Engineer: The target is 4a-hydroxytetrahydrobiopterin dehydratase from Pseudoteredinibacter isoporae, possibly just one domain of it. Its site combines a helical surface with a neighbouring strand.

The target sequence is: MSDRQMPAHDAFLFPAETLPLPVLKPYQSDEQAIAPDLVESQLLERGLSATGWQLLATAGEPLEIVRSYAFDRYLAGVSFVHCVAAAAEAVDHHPEIKLAYRRVELRWSTHFVKGIHRNDLDMAKYSDELFNALSHRSTS

The starting design, a 66-residue minibinder, is: NDDDDRVRLRVRIRRNDGDGDGDGGGDEQTFEVTIPKRHLWLFLAYLGSQAAPPNSTVTVTFLPRQ

Computed backbone of the complex, before any changes:
């Protein structure tokens, strides 16, 4: 009878029966990053280019993929960040998050391969679907 | 376990003071914090109150558990 509780980390995880978390692939010892030349075609094939994901190359840093999301209210952005963070904890793969007023920027990359991995693409897709799901809730 | 129920974060707050007289660098604070996961929403909301638009950005990096 104690299934209801104040917000624990699980209370902010978006329901998996509605939006399933990605199943991320474990890394093998010889795991490789996606070749930089192929990242843009992978973004396109997965529909991520269409939603605004781009390759980010910063001197001296591994490659990342990046997208900004815009919100009507600051706390809508905070709610999105919270759900992303909960998902990241659940799958043990974390983005960099830049929160500025009514915009959130997410960057995904994989340290193990020092670049972009399929897991980053899966999490980017999940992030987009989460954004869409939260937008539908706010319009109801 | 309570240790598994926490997150480690690096927070960077960069303020663009826009004074025109400076060397072009804004104020920047960086700190690390470990908080219970259930406090994450309130902490992020608090950080937003510190990022006065349009002159501030907040970057949150989730750190590996140790």
């Amino acid at each position: 009878m104690s299934d209801r509780q104040m917000p624990a980390h699980d209370a902010f995880l978006f329901p998996a029966e509605t939006l399933p978390l990605p199943v991320l692939k474990p890394y093998q010892s010889d795991e490789q990053a996606i070749a930089p030349d192929l990242v843009e075609s992978q973004l396109l094939e997965r529909g991520l280019s269409a939603t605004g994901w781009q390759l980010l190359a910063t001197a001296g840093e591994p490659l990342e993929i990046v997208r900004s999301y815009a919100f009507d209210r600051y706390l809508a952005g905070v709610s999105f960040v919270h759900c992303v963070a909960a998902a990241a904890e659940a799958v043990d793969h974390h983005p960099e998050i830049k929160l500025a007023y009514r915009r959130v920027e997410l960057r995904w990359s994989t340290h193990f391969v020092k670049g972009i991995h399929r897991n980053d693409l899966d999490m980017a897709k999940y992030s987009d679907e989460l954004f869409n799901a939260l937008s539908h809730r706010s319009t109801s | 376990n309570d240790d598994d129920d926490r997150v480690r974060l690096r927070v960077r707050i960069r303020r663009n003071d826009g004074d025109g007289d400076g060397d072009g660098g804004g104020d920047e604070q960086t700190f690390e914090v470990t908080i219970p996961k259930r406090h994450l929403w309130l902490f992020l909301a608090y950080l937003g109150s510190q990022a006065a638009p349009p002159n501030s950005t907040v970057t949150v990096t989730f750190l590996p558990r140790q």

How do the two fit together?

Analyst: Every structure and outcome here is a computed prediction, not a laboratory measurement. The binder's first helix lies against target Y74, V78, V81 and H82, while its third strand pairs with the backbone of target I97 and L99. I call target residues "target"; all others are the binder's.

Engineer: Does R65K, in the loop after the third strand, help or hurt?

Analyst: Neither, by prediction. R65 forms a salt bridge with target E89. Lysine keeps the positive charge, but the variant cannot be placed reliably, so the bridge's fate is unknown. The starting design remains the current lead.

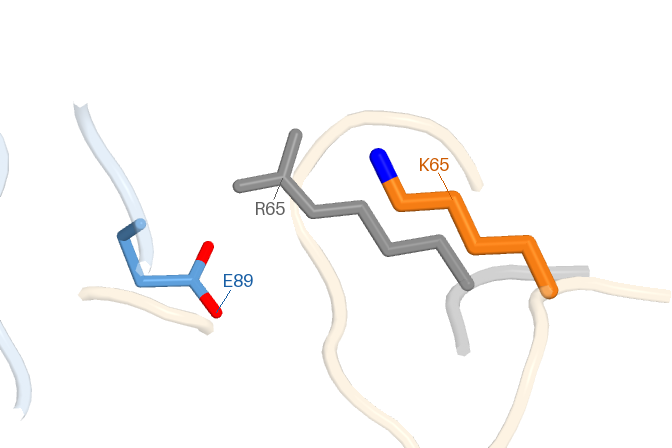
R65K beside target E89, with the old side chain gray, the new one orange and the target blue. These views use one predicted model apiece and draw its polar contacts as dashes; the text follows the consensus of the predictions, so the two can differ.

Engineer: Is G48A in the helix, with V60P in the third strand, an improvement on the current lead?

Analyst: No, a predicted step backward. G48 makes a backbone hydrogen bond to target Y74, and V60 pairs with the backbone of target I97. The new contacts are uncertain. Alanine might crowd the tyrosine, and proline lacks the amide hydrogen that strand pairing can require, but neither mutation can be blamed alone.

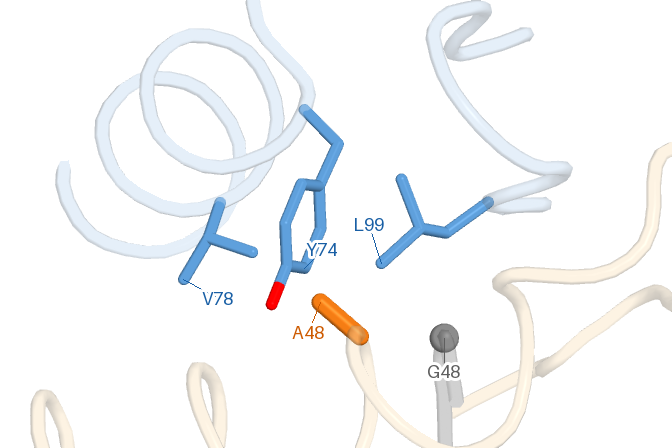
G48A with target Y74, V78 and L99.

Engineer: Do V7P and F62A, in the first and third strands, leave binding intact?

Analyst: No, they impair predicted binding. V7 touches target E89, and F62 rests against target A85, H94 and I97. No dependable arrangement emerges for the variant. Proline may disturb its strand, while alanine gives up a large packing surface.

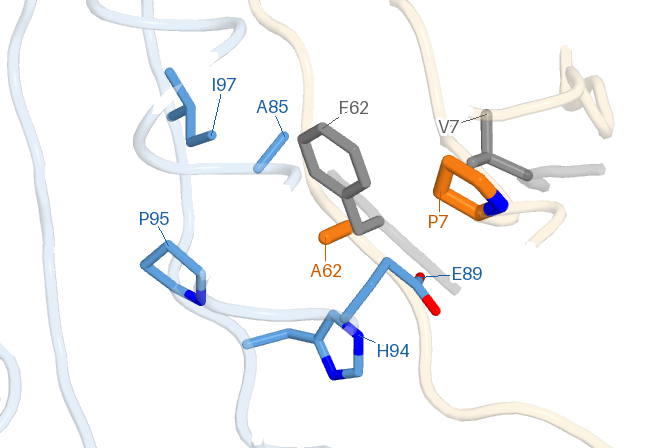
F62A and V7P with target A85, E89, H94 and I97.

Engineer: How does K37E, in the helix, change affinity?

Analyst: It probably leaves it unchanged, as modelled. K37 lies against target E89 and forms a salt bridge with it. The glutamate's placement is unclear, but tolerance of a charge reversal suggests that this bridge contributes little.

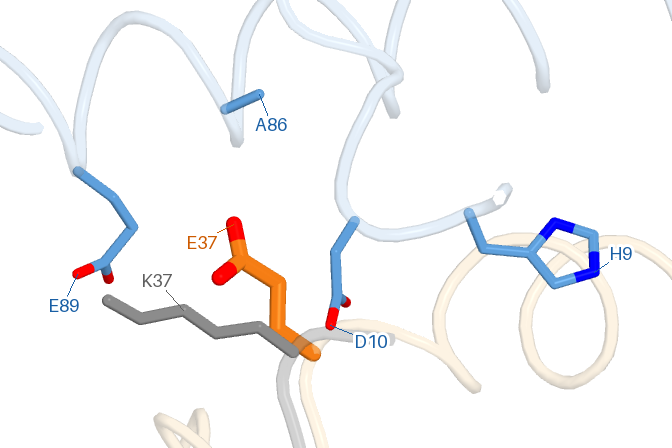
K37E with target H9, D10, A86 and E89.

Engineer: Is L47T, further along the helix, bad news for binding?

Analyst: No, the prediction is neither good nor bad. L47 only grazes target Y74, so there may be little to lose, though the threonine's contacts are unresolved.

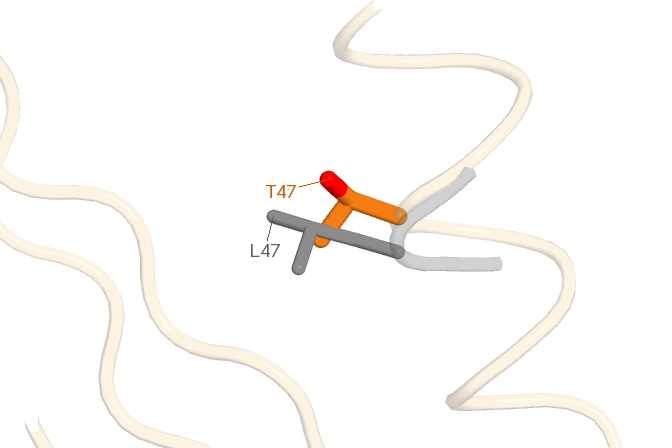
L47T, with no target residue near enough to be drawn.

Engineer: Does F62H help or hurt?

Analyst: It is predicted to hurt. Histidine keeps a ring but is smaller and more polar, which may suit the nonpolar surfaces of target A85 and I97 less well than phenylalanine. There is no trustworthy model of its contacts to confirm that.

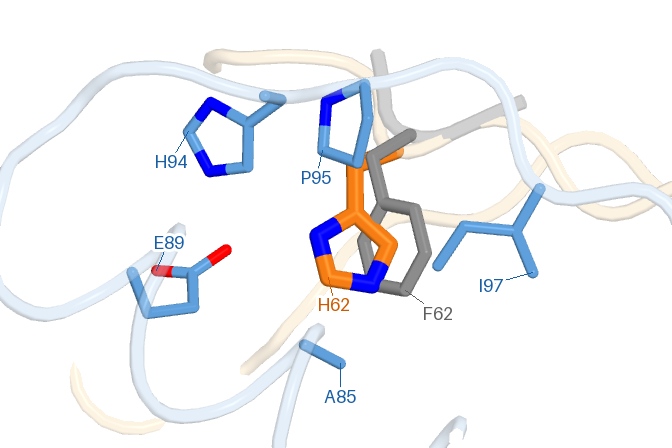
F62H with target A85, H94 and I97.

Engineer: Is F62S an improvement on the current lead?

Analyst: No, it is a computed step backward, with an uncertain placement. Small, polar serine is unlikely to cover target A85, H94 and I97 as phenylalanine does. Together with histidine, it suggests that position 62 needs hydrophobic bulk.

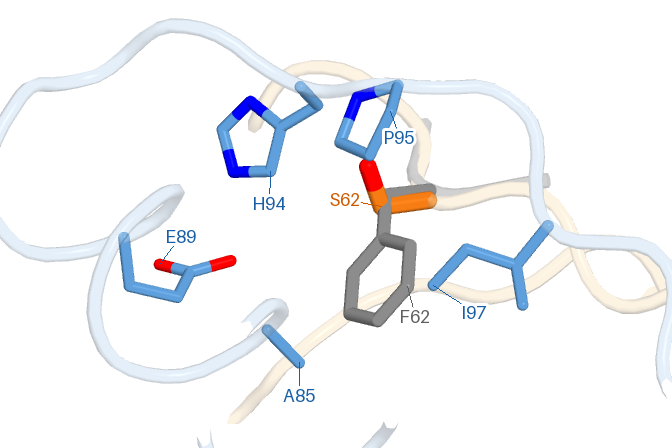
F62S, laid onto the earlier design's pose, with target A85, H94 and I97.

Engineer: Does V7D with R65K leave binding intact?

Analyst: Yes, predicted binding is essentially untouched. Both original residues contact target E89, and aspartate could repel it. With the new geometry unsettled, the contacts do not explain this tolerance. The starting design is still the current lead.

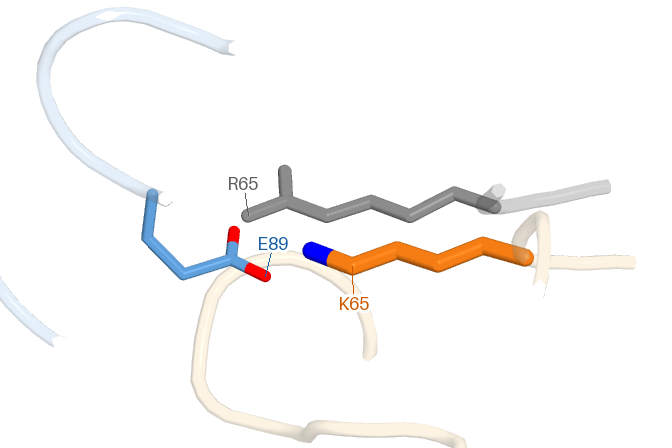
R65K with target E89.

Engineer: How do W41Y in the helix and F62I in the third strand change affinity?

Analyst: They probably raise it, according to the prediction, and this variant becomes the current lead. W41 touches target L75, V78 and H82; the smaller tyrosine keeps the last two and trades target L75 for target F12. I62 gives up target A85 and H94, but both touches target I97 and pairs with its backbone.

The binder also shifts, and its strand pairing slides by two residues. I62 replaces V60 opposite target I97, and V60 replaces V58 opposite target L99. L44 gains contact with target L99, and T59 with target A100. Isoleucine is hydrophobic and favors strands, which may suit this arrangement, but the credit belongs to the pair.

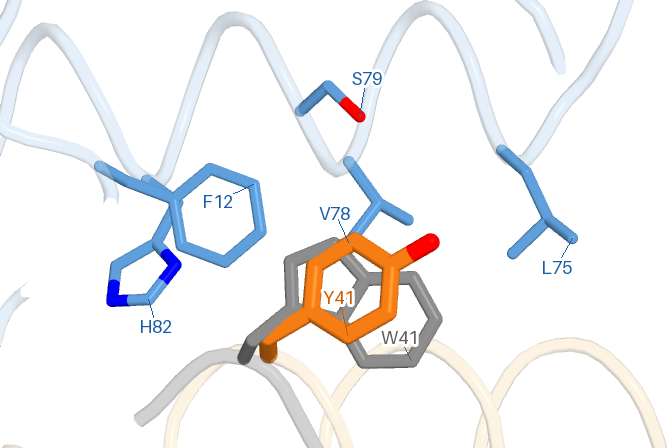
W41Y with target F12, L75, V78 and H82.

Engineer: Is L40T, in the helix, bad news for binding?

Analyst: Yes, the prediction is bad news. In the current lead, L40 just brushes target H82 and A85, and the threonine variant has no clear placement. Such light contact does not readily explain the loss.

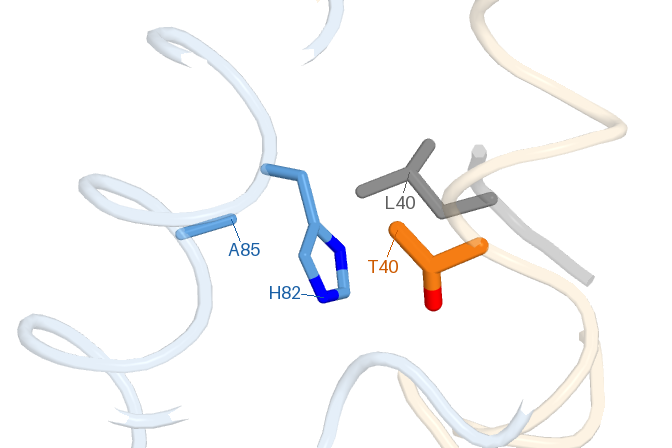
L40T with target H82 and A85.

Engineer: Does L44A, one helical turn along, help or hurt?

Analyst: It hurts predicted binding. L44 nestles against target V78, V81 and L99 and makes a backbone hydrogen bond to target Y74. Alanine's contacts are uncertain, but it is presumably too short to fill that hydrophobic patch.

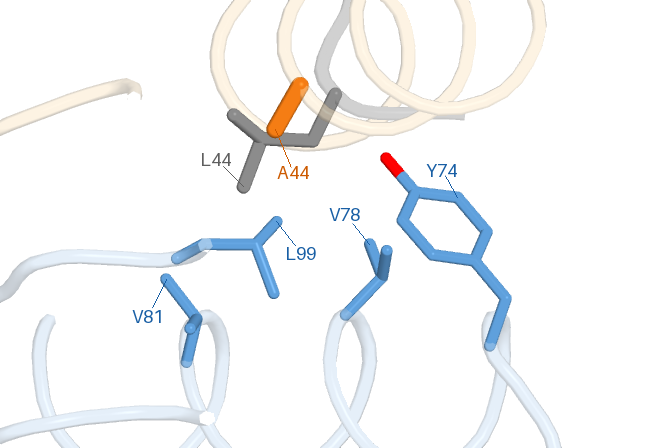
L44A with target Y74, V78, V81 and L99.

Engineer: Is L40V an improvement on the current lead?

Analyst: No, a predicted step backward, without a reliable view of how valine meets target H82 and A85. Being nonpolar seems insufficient here. Valine, like threonine, branches close to the backbone and suits a helix less well than leucine.

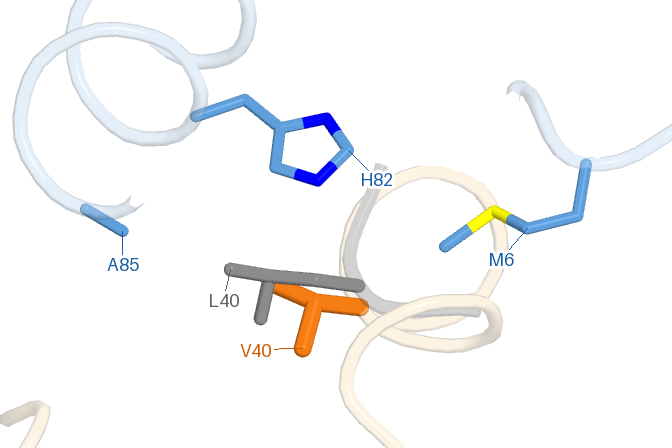
L40V with target M6, H82 and A85.

Engineer: Do the helix mutations L42R and L44V leave binding intact?

Analyst: No, they are expected to impair it. Position 42 has no consistent target contact before or after. V44 keeps the hydrogen bond to target Y74 and the contact with target V78, but loses target V81 and L99. Shorter reach is a plausible cause, although arginine may contribute.

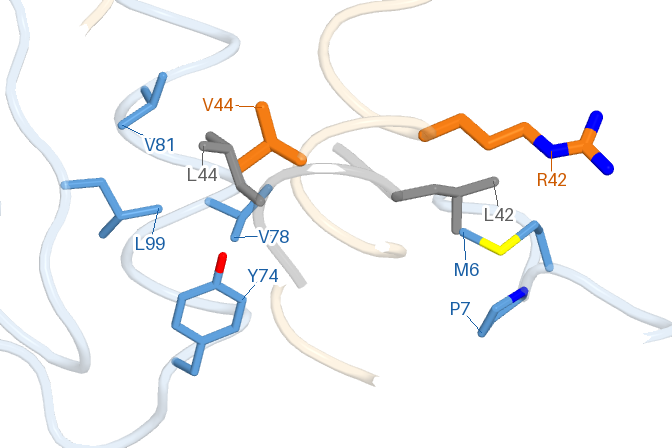
L44V and L42R with target Y74, V78, V81 and L99.

Engineer: How does L42F change affinity?

Analyst: Computed affinity probably stays the same, so the mutation is not kept. Neither side chain engages the target steadily. Elsewhere, K37 loses its salt bridge with target E89 and T59 its contact with target A100, apparently at little cost.

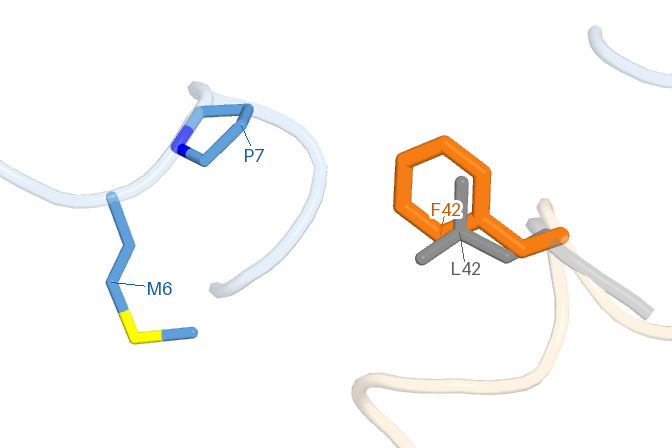
L42F with target M6 and P7.

Engineer: Is L40N bad news for binding?

Analyst: Yes, very bad news: predicted binding is far worse, and the variant's position is undetermined. Asparagine is both polar and a poor helix former. Since leucine only skims target H82 and A85, all three replacements may act by unsettling the binder's own helix or core, though that is an inference.

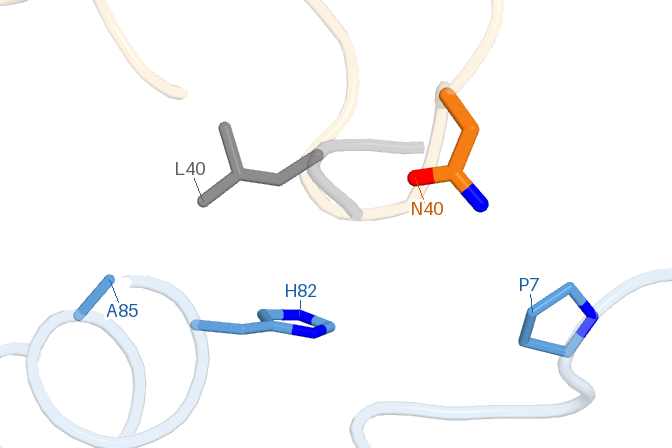
L40N, laid onto the earlier design's pose, with target P7, H82 and A85.

Engineer: Does V60P on its own help or hurt?

Analyst: It helps greatly in the prediction, and joins W41Y and F62I in the current lead. P60 keeps valine's backbone hydrogen bond with target L99 and adds packing against that residue. T61 gains contact with target K98, and P64 with target H94 and P95.

Proline can accept a hydrogen bond through its carbonyl but cannot donate one. Opposite target L99, accepting seems enough, and the ring may steady the strand. In the earlier variant, proline replaced a valine paired with target I97 and came with G48A; either difference could explain the contrast.

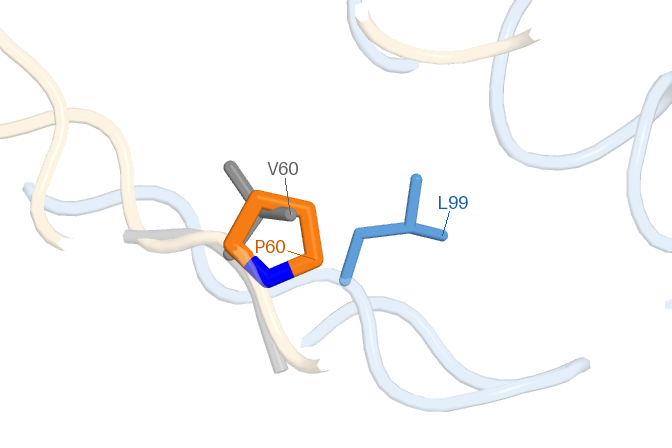
V60P with target L99.

Engineer: Is K37L an improvement on the current lead?

Analyst: Yes, a predicted improvement, and it is carried forward. Leucine gives up the salt bridge with target E89 but still touches that residue and adds target A85 and A86. Those alanines offer a nonpolar surface that probably suits leucine better. Y41 regains contact with target F12, which comes and goes between models. Loop residue D5 now meets target E89, despite their like charges.

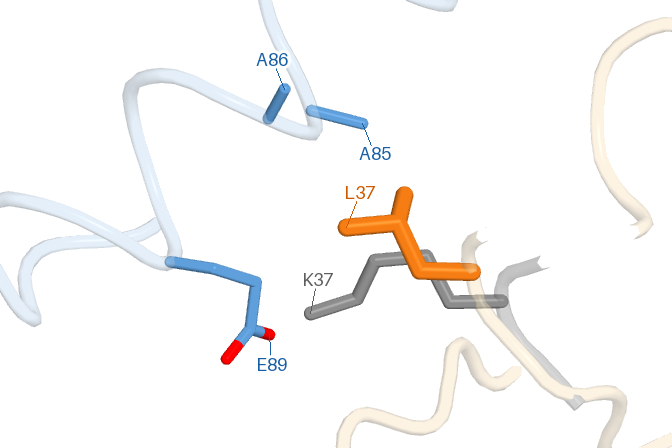
K37L with target A85, A86 and E89.

Engineer: Does Y41Q leave binding intact?

Analyst: Yes, modelled binding is about the same, and the current lead keeps tyrosine. Y41 now lies against target M6, F12, V78 and S79. Glutamine retains target F12 and V78, loses the other two and adds target H82, so an aromatic ring appears optional.

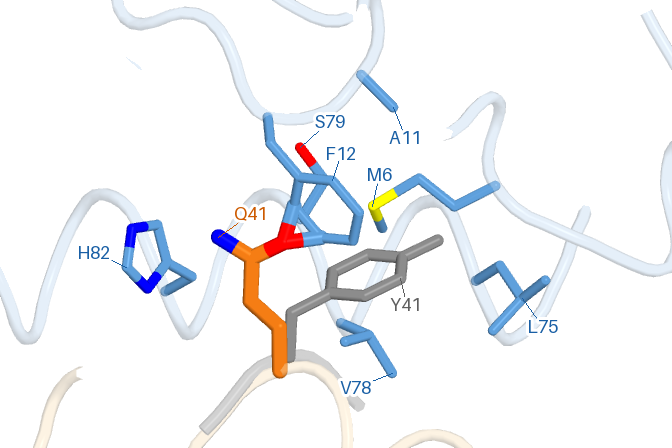
Y41Q with target M6, F12, V78, S79 and H82.

Engineer: Which design is best overall?

Analyst: The one carrying K37L, W41Y, V60P and F62I. It is predicted to bind far better than the start, with a confidently modelled interface.

Its sequence is: NDDDDRVRLRVRIRRNDGDGDGDGGGDEQTFEVTIPLRHLYLFLAYLGSQAAPPNSTVTPTILPRQ

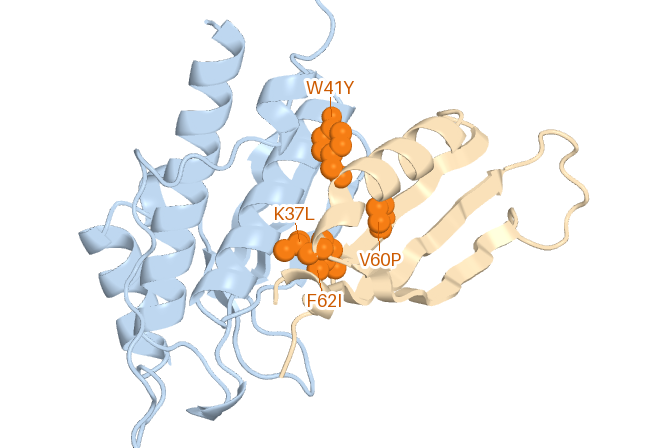
The whole final complex, with the target pale blue, the binder pale orange and side chains that differ from the start as orange spheres.

Engineer: What does this target want from a binder?

Analyst: The predictions favor a helix with a hydrophobic face beside a strand that pairs with the target's backbone. On the helix, they favor leucine at 44 to reach target V78, V81 and L99, and leucine over lysine at 37 to cover target A85 and A86. Leucine is also preferred at 40 despite its light contact, while 41 accepts tyrosine or glutamine against target F12 and V78.

On the strand, they favor a sizeable hydrophobic residue at 62, with isoleucine paired to target I97, and proline at 60 once it faces target L99. T59, T61 and P64 extend the contact along the target from H94 to A100.

They disfavor shortening 44, placing threonine, valine or asparagine at 40, and making 62 small or polar. R65 still forms a salt bridge with target E89, but the modelled gains accompany nonpolar packing and backbone pairing more than charge pairing.